# Reading a Nanobody Interface on Ribosomal Protein uL22

Asp67 is the residue to notice first on this target. It is an acidic side chain on a loop, and two binder residues reach it at once: Arg95 through a salt bridge and Ser33 through a hydrogen bond. Around it, the site mixes characters. Helices supply Gln30, Asp34, His37, Lys52 and Val55, while the loops add Ser59, Arg62, Val64 and Leu66.

The target is the bacterial large ribosomal subunit protein uL22, and the binder is a nanobody. Structures and binding outcomes alike are computed by a model, not measured. Whether any design here really binds is unknown.

Target sequence: MEFTAKQNNIRVSPQKLRLLVDLVRGKNVQKAIDEMHFSTKKLSKTVEKLLKSAVNNASQSRGVNLDNLYVKRAFVGKGPTMKRFMTRARGGASNILKRSSHITVILDEKQ

Starting nanobody: DVQLQASGGGSVQAGGSLRLSCVASQNVSSFLSTGWYRQVPGSQRERVALILAHLPVYAGSVEGRFTISRDNAKNSIYLQMNNLKPEDSAVYYCRAFRNTAYWGQGTQVTVSS

In silico complex, binder last:
């Protein structure tokens, strides 16, 4: 039985977020949460929160052994990209791309 | 070699509070998860509250009323039970998991209306 959590519109590029998501894929969920919790990166807190959300979803089902949950799938989708103009101090202007990401984690119980 | 001693049960009127304690014979931080289950005679043990890594998770029926905590210095796991209801009456078991589950002997909680 799979347990899913998603978060949309995370204000970070998909490439940057995938680096963290790759670290948790396939791991026991307790281990993944611990690694994200003790990381000093701000983005790790986003991933940790999502993993906790997926565990809370699983905890609502009877008969699920939470100790056997692992990150079966984890992936990052591209979210909206916003174009912003910024005025520079020397009278110039530049275009700034504000990328965003969607993240999905899927837990499953090891047999 | 892991021994868990649960205590703090008793009888209380509906709306009351109890605090369960579980003392482990080993360092509680060495377990992947620690928490509390309960069982009514004739039923399976059900998860009440569990600290998974450092994440507390609660059964829906107790969320907002029960608080699980851990004190690593005292090798203890606690369950603060507030606003108790008659359906909370059960034998409460402390559980710790590493490679297998270790169980305490249980402590009876009885909530009268």
């Amino acid at each position: 039985m799979e347990f899913t959590a998603k978060q949309n519109n995370i204000r970070v590029s998909p490439q940057k977020l995938r680096l963290l998501v790759d670290l948790v894929r396939g791991k026991n969920v307790q281990k993944a949460i611990d690694e994200m919790h003790f990381s000093t990166k701000k983005l790790s807190k986003t991933v940790e929160k999502l993993l906790k959300s997926a565990v809370n979803n699983a905890s609502q089902s009877r008969g699920v052994n939470l100790d056997n949950l692992y990150v079966k799938r984890a992936f990052v989708g591209k979210g909206p990209t916003m174009k912003r103009f910024m005025t520079r101090a020397r009278g110039g202007a530049s275009n700034i791309l504000k990328r965003s990401s969607h993240i999905t984690v899927i837990l499953d119980e090891k047999q | 070699d892991v021994q868990l001693q649960a205590s703090g049960g008793g009888s209380v009127q509906a709306g009351g509070s109890l605090r369960l304690s579980c003392v482990a014979s080993q360092n509680v931080s060495s377990f992947l998860s620690t928490g509390w289950y309960r069982q009514v005679p004739g039923s399976q043990r059900e998860r009440v509250a569990l600290i998974l890594a450092h994440l507390p998770v609660y059964a829906g029926s107790v969320e907002g009323r029960f608080t699980i905590s851990r004190d690593n210095a005292k090798n203890s796991i606690y369950l603060q039970m507030n606003n108790l209801k008659p359906e909370d009456s059960a034998v409460y078991y402390c559980r710790a998991f590493r490679n297998t589950a270790y169980w305490g002997q249980g402590t009876q909680v009885t909530v009268s209306s």

Numbering runs sequentially along each chain, not by an antibody scheme. In the starting model, CDR2 does much of the work: Leu50, Leu52, Ala53, His54, Leu55 and Val57 all touch the target. Framework residues Glu46 and Arg47 hold the loop side, with Glu46 forming a salt bridge to the target's Arg62 and Arg47 hydrogen-bonding to the backbone of Ser59 and Val64. In CDR3, Phe97 joins Arg95 at Asp67.

Each variant changes the current lead, which at first is the starting design. Try answering each problem before reading its solution.

## 1. Serine 33 to proline

Problem: In CDR1, the binder's Ser33 hydrogen-bonds to the target's Asp67. The mutation is serine 33 to proline. Would it leave the binder predicted to bind the target any differently from the current lead?

Solution: Yes, far more weakly, by prediction, so the lead stays. The model finds no dependable placement for this variant. Proline's side chain cannot hydrogen-bond, but whether that alone causes so large a drop is left open.

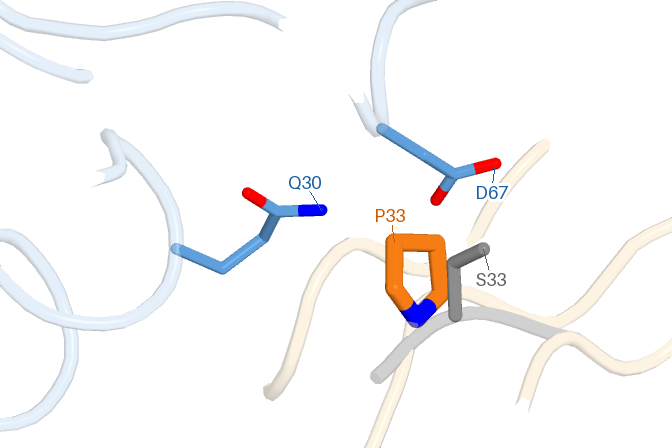
Serine 33 to proline, laid onto the earlier design's pose near target residues Gln30 and Asp67; old side chain gray, new one orange, target residues blue. These views use one predicted model apiece and draw its polar contacts as dashes; the description keeps to bonds found in a majority of the models.

## 2. Leucine 50 to arginine, leucine 52 to tryptophan, proline 56 to histidine

Problem: Three CDR2 residues change together. Leu50 rests against the target's Leu66; Leu52 sits against Gln30, Val55 and Leu66; Pro56 only grazes Asn56. Would the triple variant be a stronger or a weaker predicted candidate?

Solution: Weaker, it seems, and by a large predicted margin; the lead is unchanged. No trustworthy pose emerges, so the new contacts cannot be read. Arginine's charge probably suits the greasy Leu66 poorly, though the three mutations cannot be told apart.

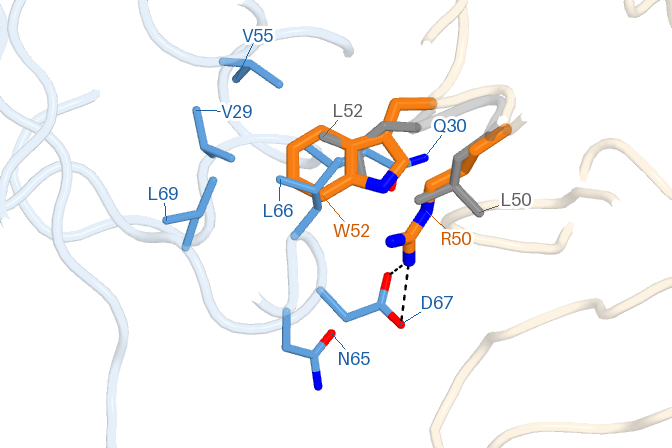
Leucine 52 to tryptophan and leucine 50 to arginine, with target residues including Gln30, Val55 and Leu66.

## 3. Tyrosine 58 to aspartate

Problem: Tyr58, at the end of CDR2, makes only slight contact with the target's Ser59. The mutation is tyrosine 58 to aspartate. Would it be a predicted step backward for this binder?

Solution: Yes, predicted binding worsens, and the lead is kept. The model cannot place the variant reliably. The mutation trades a large aromatic side chain for a small negative one, but so slight a contact does not explain the result.

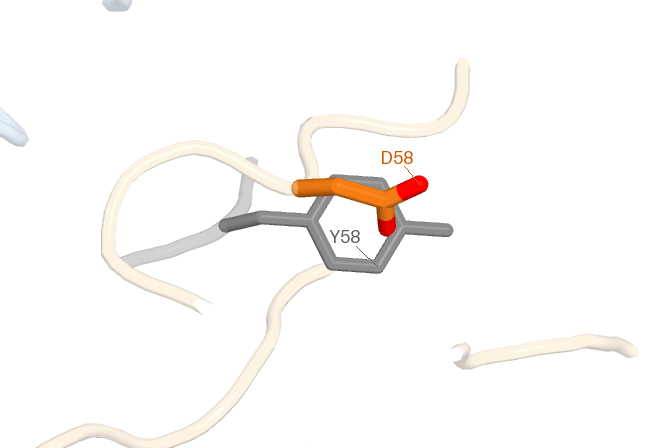
Tyrosine 58 to aspartate, with no target residue close enough to be drawn.

## 4. Arginine 95 to tyrosine

Problem: In CDR3, the binder's Arg95 forms a salt bridge with the target's Asp67. Assess whether arginine 95 to tyrosine damages predicted binding.

Solution: It does; predicted binding suffers, and the lead stands. The variant gets no reliable pose. The likely reason is charge: tyrosine is neutral here and cannot replace the salt bridge to Asp67.

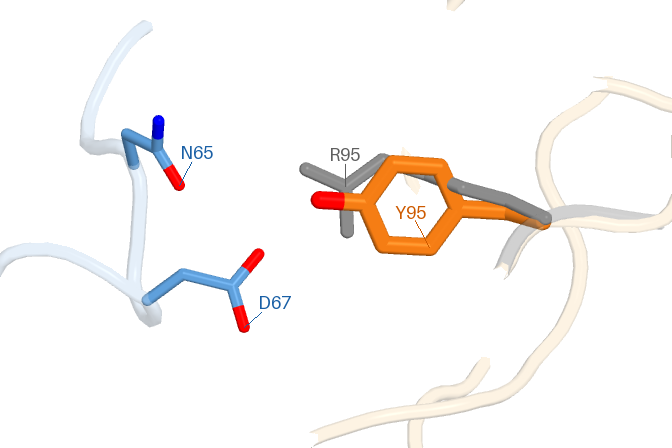
Arginine 95 to tyrosine, laid onto the earlier design's pose near target residues Asn65 and Asp67.

## 5. Serine 33 to isoleucine, leucine 52 to tyrosine, alanine 53 to tyrosine

Problem: These mutations span CDR1 and CDR2. Ser33 hydrogen-bonds to the target's Asp67, Leu52 covers Gln30, Val55 and Leu66, and Ala53 sits against Gln30. Hypothetically, would the triple variant be predicted to bind worse or better?

Solution: Worse, by a large predicted margin, so nothing is carried forward. The model offers no pose worth trusting. All three new side chains are bulkier than the old ones, and crowding is a plausible cause, but no single mutation can be blamed.

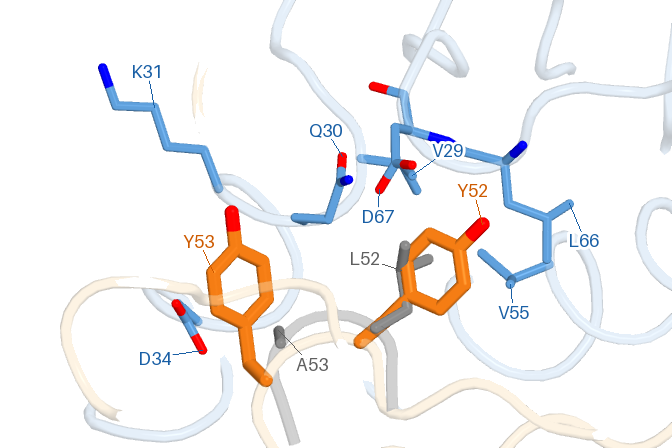
Leucine 52 to tyrosine and alanine 53 to tyrosine, laid onto the earlier design's pose near target residues including Gln30, Asp34 and Leu66.

## 6. Arginine 95 to tryptophan

Problem: Arg95 still holds its salt bridge to the target's Asp67. Does arginine 95 to tryptophan improve predicted binding, or is it a liability?

Solution: It's a liability, and a large one by prediction; the lead remains. Again the placement is uncertain. Tryptophan is large and aromatic but carries no charge, so it probably leaves Asp67 without its positive partner.

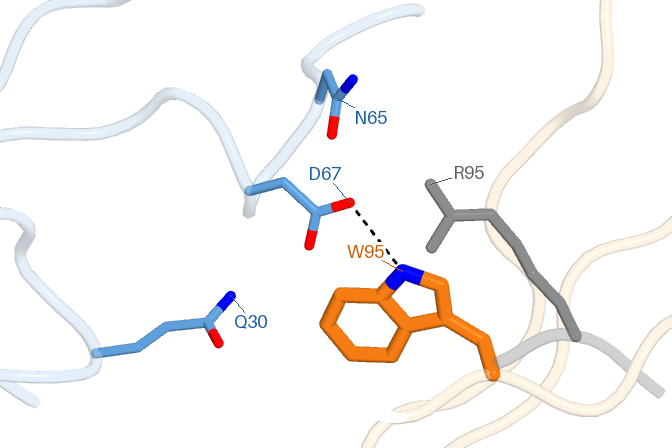
Arginine 95 to tryptophan, with target residues Gln30, Asn65 and Asp67.

## 7. Histidine 54 to glutamine, leucine 55 to glutamine, proline 56 to leucine

Problem: These are three neighbors in CDR2. His54 hydrogen-bonds to the target's Asp34, His37 and Glu48 and also rests against His37. Leu55 sits against Lys52 and Val55, and Pro56 grazes Asn56. Would the triple variant leave the binder predicted to bind any differently from the current lead?

Solution: Yes, far more weakly in the model, and the lead does not change. No pose can be relied on. Glutamine 55 is polar where leucine met the nonpolar Val55, which may hurt, but the losses at 54 and 55 cannot be separated.

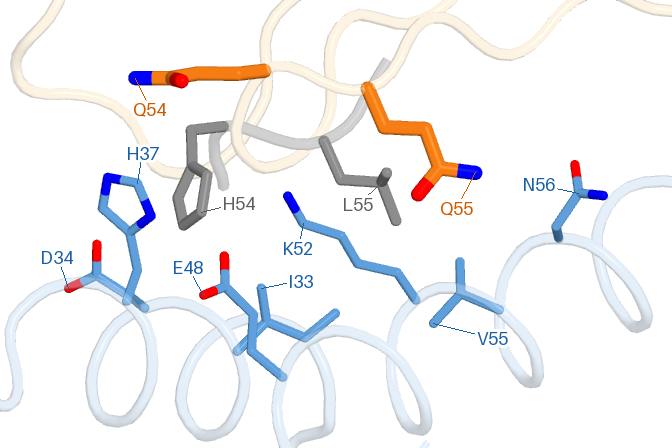
Histidine 54 to glutamine and leucine 55 to glutamine, with target residues including Asp34, His37, Lys52 and Val55.

## 8. Leucine 52 to lysine, proline 56 to arginine, tyrosine 58 to isoleucine

Problem: Leu52 covers the target's Gln30, Val55 and Leu66, while Pro56 and Tyr58 only brush Asn56 and Ser59. All three change. Would this variant be a stronger or a weaker predicted candidate?

Solution: Weaker, it seems, again by a wide predicted margin; the lead holds. The model cannot settle the complex. A charged lysine probably fits badly beside Val55 and Leu66, though the other two mutations may contribute.

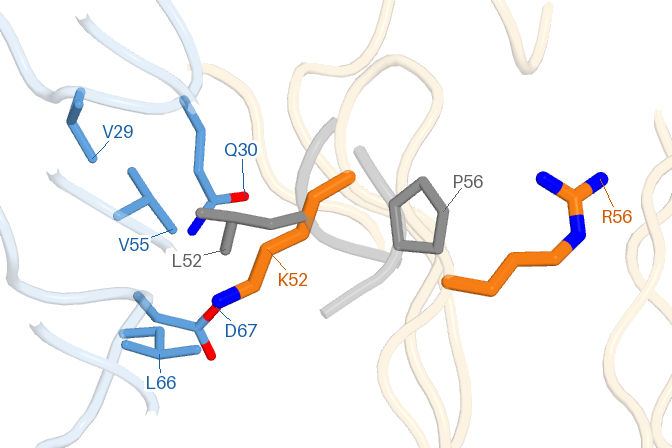
Leucine 52 to lysine and proline 56 to arginine, with target residues including Gln30, Val55 and Leu66.

## 9. Leucine 52 to glutamate, proline 56 to isoleucine, arginine 95 to tyrosine

Problem: Leu52 sits against the target's Gln30, Val55 and Leu66, Pro56 grazes Asn56, and Arg95 pairs with Asp67. Would changing all three be a predicted step backward?

Solution: Yes, predicted binding worsens greatly, and the lead is retained. There is no dependable pose. Tyrosine 95 alone was already predicted to be harmful, though less so, which suggests that the CDR2 mutations add to the damage.

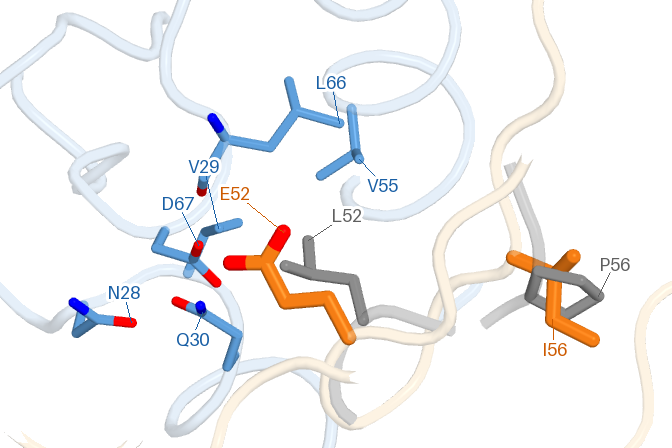
Leucine 52 to glutamate and proline 56 to isoleucine, laid onto the earlier design's pose near target residues including Gln30, Val55 and Leu66.

## 10. Leucine 32 to serine

Problem: In CDR1, the binder's Leu32 makes only marginal contact with the target's Gln30. Assess whether leucine 32 to serine damages predicted binding.

Solution: It doesn't; predicted binding improves, and this variant becomes the current lead. Ser32 lightly touches both Gln30 and Asp67, while Leu52 loses its contact with Leu66. A small polar side chain may suit these polar neighbors better, though contacts this slight explain little.

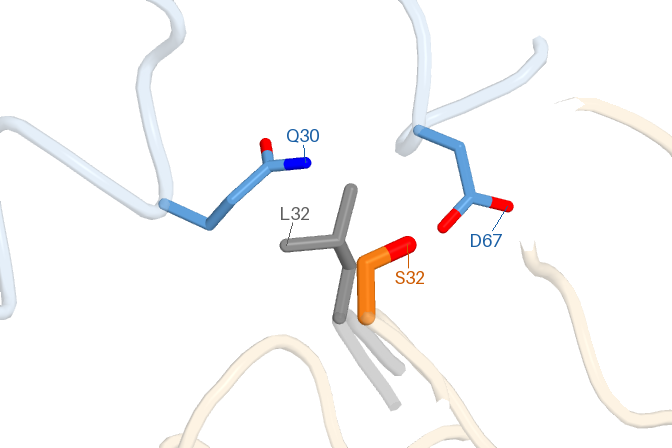
Leucine 32 to serine, with target residues Gln30 and Asp67.

## 11. Phenylalanine 97 to leucine

Problem: In CDR3, the binder's Phe97 rests against the target's Asp67. Hypothetically, would phenylalanine 97 to leucine make predicted binding worse or better?

Solution: Worse, by prediction, so the Ser32 lead stays. Leu97 still rests against Asp67, so the contact list does not explain the drop. Losing the aromatic ring is the likeliest cause.

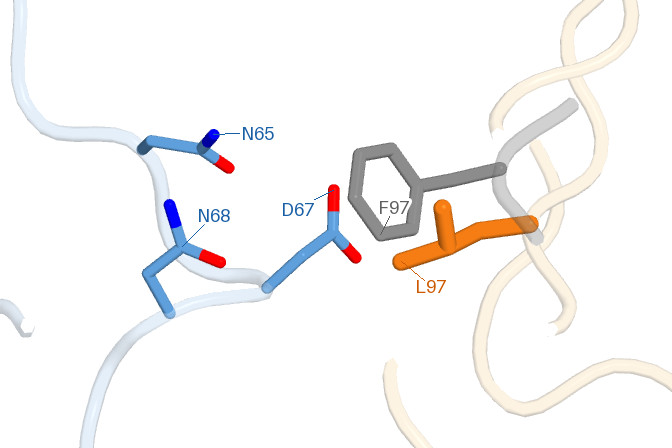
Phenylalanine 97 to leucine, with target residues Asn65, Asp67 and Asn68.

## 12. Serine 33 to phenylalanine

Problem: Ser33 hydrogen-bonds to the target's Asp67. Does serine 33 to phenylalanine improve predicted binding, or is it a liability?

Solution: It's a liability, with a large predicted loss; the lead is unchanged. Phe33 lies against the target's Gln30 and Ile33, and the whole binder sits differently. The bulky ring probably does not fit the original arrangement.

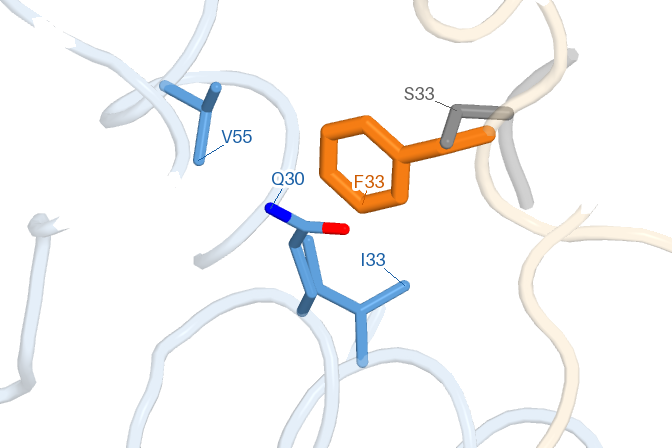
Serine 33 to phenylalanine, with the old binder laid onto the new pose near target residues Gln30, Ile33 and Val55.

## 13. Serine 33 to proline, with serine at 32

Problem: The mutation from the first variant returns, now in a lead that carries Ser32. The binder's Ser33 still hydrogen-bonds to the target's Asp67. Would serine 33 to proline leave the binder predicted to bind any differently from the current lead?

Solution: Yes, more strongly in the model, and this variant becomes the lead. Pro33 rests against Gln30 and Asp67, Ser32 now hydrogen-bonds to Gln30, and Leu52 regains Leu66 as Leu50 loses it. The neighbor at 32 seems to matter: new contacts may offset the lost hydrogen bond.

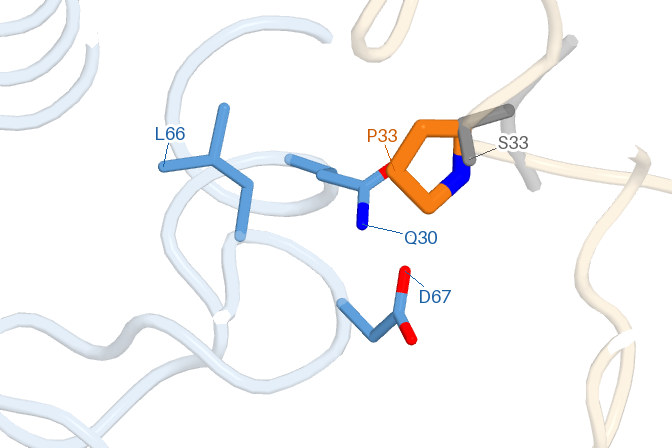
Serine 33 to proline, with target residues Gln30, Leu66 and Asp67.

## 14. Alanine 53 to threonine, proline 56 to threonine, asparagine 99 to aspartate

Problem: Ala53 rests against the target's Gln30 and hydrogen-bonds to it through its own backbone. Pro56 grazes Asn56, and Asn99, in CDR3, has no steady target contact. Would the triple variant be a stronger or a weaker predicted candidate?

Solution: Stronger, it seems, by prediction, and it becomes the lead. Thr53 keeps the backbone bond, adds a side-chain hydrogen bond to Gln30 and reaches Asp34. His54 also packs against Asp34 and gains a backbone hydrogen bond to Lys52. Pro33 trades Gln30 for Leu66, and Leu52 loses Val55. Thr56 still only grazes Asn56, and Asp99 touches nothing steadily. Threonine's added polar group at 53 is a plausible contributor, but the mutations were not tested apart.

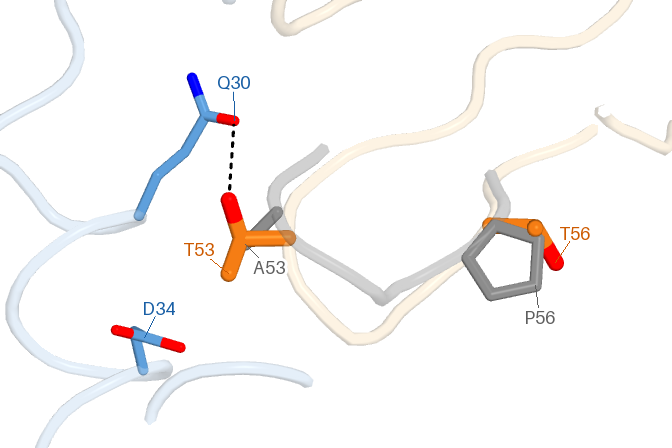
Alanine 53 to threonine and proline 56 to threonine, with target residues Gln30 and Asp34.

## 15. Serine 32 to threonine

Problem: The binder's Ser32 hydrogen-bonds to the target's Gln30. Would serine 32 to threonine be a predicted step backward?

Solution: No, more like standing still in the model, so the lead is not replaced. Thr32 keeps the hydrogen bond and also rests against Gln30. Both side chains are small and carry a hydroxyl, which probably explains the similarity.

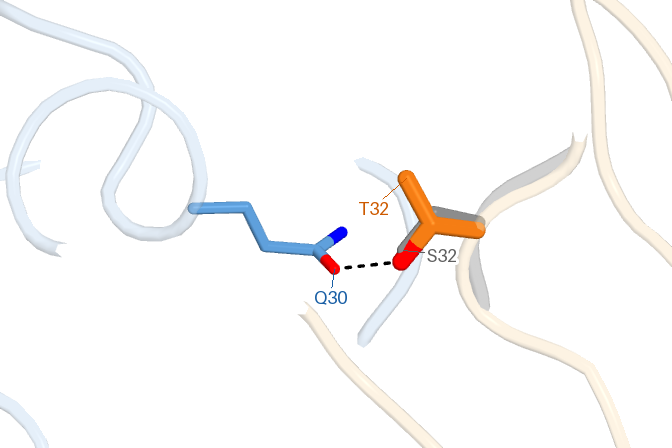
Serine 32 to threonine, with target residue Gln30.

## 16. Phenylalanine 97 to tyrosine

Problem: Phe97 rests against the target's Asp67. Assess whether phenylalanine 97 to tyrosine damages predicted binding.

Solution: It doesn't; predicted binding is stable, and the lead is kept. Tyr97 still covers Asp67 and adds a hydrogen bond to Asn68, yet no gain is predicted. Keeping the aromatic ring is probably what preserves the result.

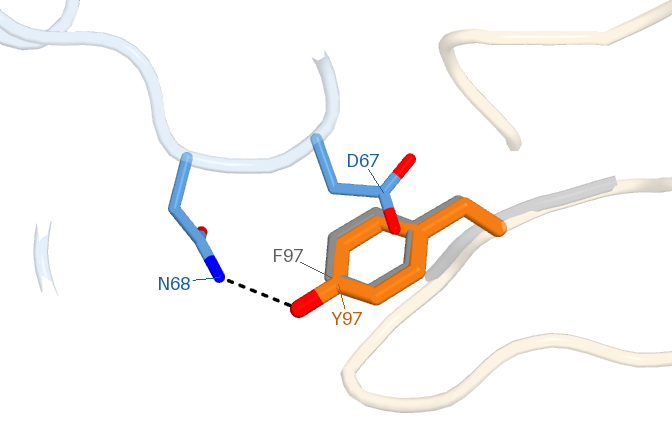
Phenylalanine 97 to tyrosine, with target residues Asp67 and Asn68.

## 17. Arginine 95 to serine

Problem: Arg95 keeps its salt bridge to the target's Asp67 in the current lead. Hypothetically, would arginine 95 to serine make predicted binding worse or better?

Solution: Worse, by a large predicted margin; the lead stays. The model loses any firm placement. Serine is short and uncharged, so it probably cannot stand in for arginine opposite Asp67.

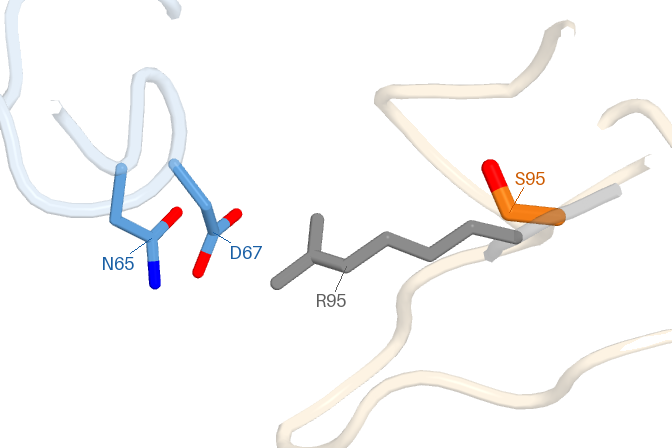
Arginine 95 to serine, with target residues Asn65 and Asp67.

## 18. Serine 32 to arginine

Problem: Ser32 hydrogen-bonds to the target's Gln30. Does serine 32 to arginine improve predicted binding, or is it a liability?

Solution: It's a liability, again a large one by prediction, and the lead is unchanged. No reliable pose appears. Arginine is much larger than serine and charged, so it probably does not fit where small hydroxyl side chains do.

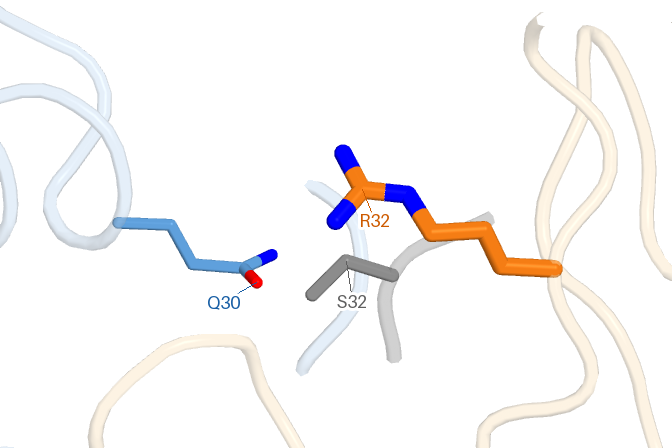
Serine 32 to arginine, laid onto the earlier design's pose near target residue Gln30.

## The best design and what this target wants

The overall best is the lead set by variant 14. It carries Ser32, Pro33, Thr53, Thr56 and Asp99, and is predicted to bind far better than the starting design.

Final nanobody: DVQLQASGGGSVQAGGSLRLSCVASQNVSSFSPTGWYRQVPGSQRERVALILTHLTVYAGSVEGRFTISRDNAKNSIYLQMNNLKPEDSAVYYCRAFRDTAYWGQGTQVTVSS

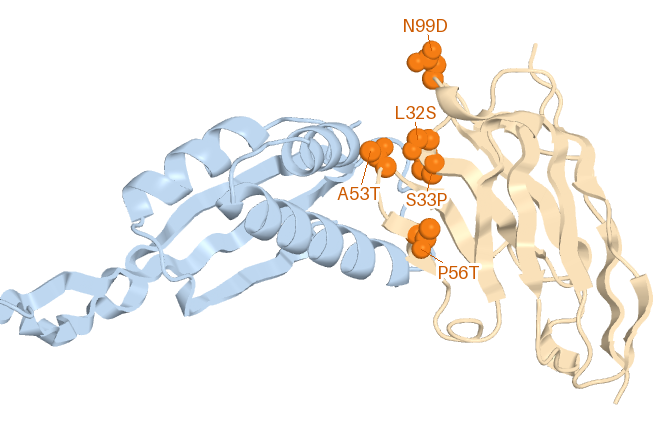
The whole final complex, target pale blue and binder pale orange, with the side chains that differ from the start shown as orange spheres.

The predictions favor, above all, a positive charge opposite the target's Asp67. Arg95 supplies it, and tyrosine, tryptophan and serine are each predicted to be worse there. Beside it, position 97 favors an aromatic ring: phenylalanine and tyrosine come out equivalent, leucine worse.

Near Gln30, position 32 favors a small hydroxyl side chain, serine or threonine, and arginine is best avoided. Position 33 depends on its neighbor: proline is predicted to hurt beside Leu32 and help beside Ser32, while phenylalanine is predicted to be a poor choice.

In CDR2 the lessons are less certain, because most mutations came together. Threonine at 53 belongs to a favored triple and makes sensible polar contacts with Gln30 and Asp34. Leucine at 52 is the cautious choice, since every variant replacing it, with aromatic or charged residues, is predicted to fail, though always alongside other changes. His54 and Leu55 are also worth keeping: one meets Asp34 and His37, the other Lys52 and Val55, and their only test, a joint one, went badly. Aspartate at 58 is best avoided.

Glu46, Arg47 and Val57 were never varied. Their modelled contacts with Arg62, the backbone around Ser59 to Val64, and Ser59 itself are reasons to leave them alone, not proof that they are essential.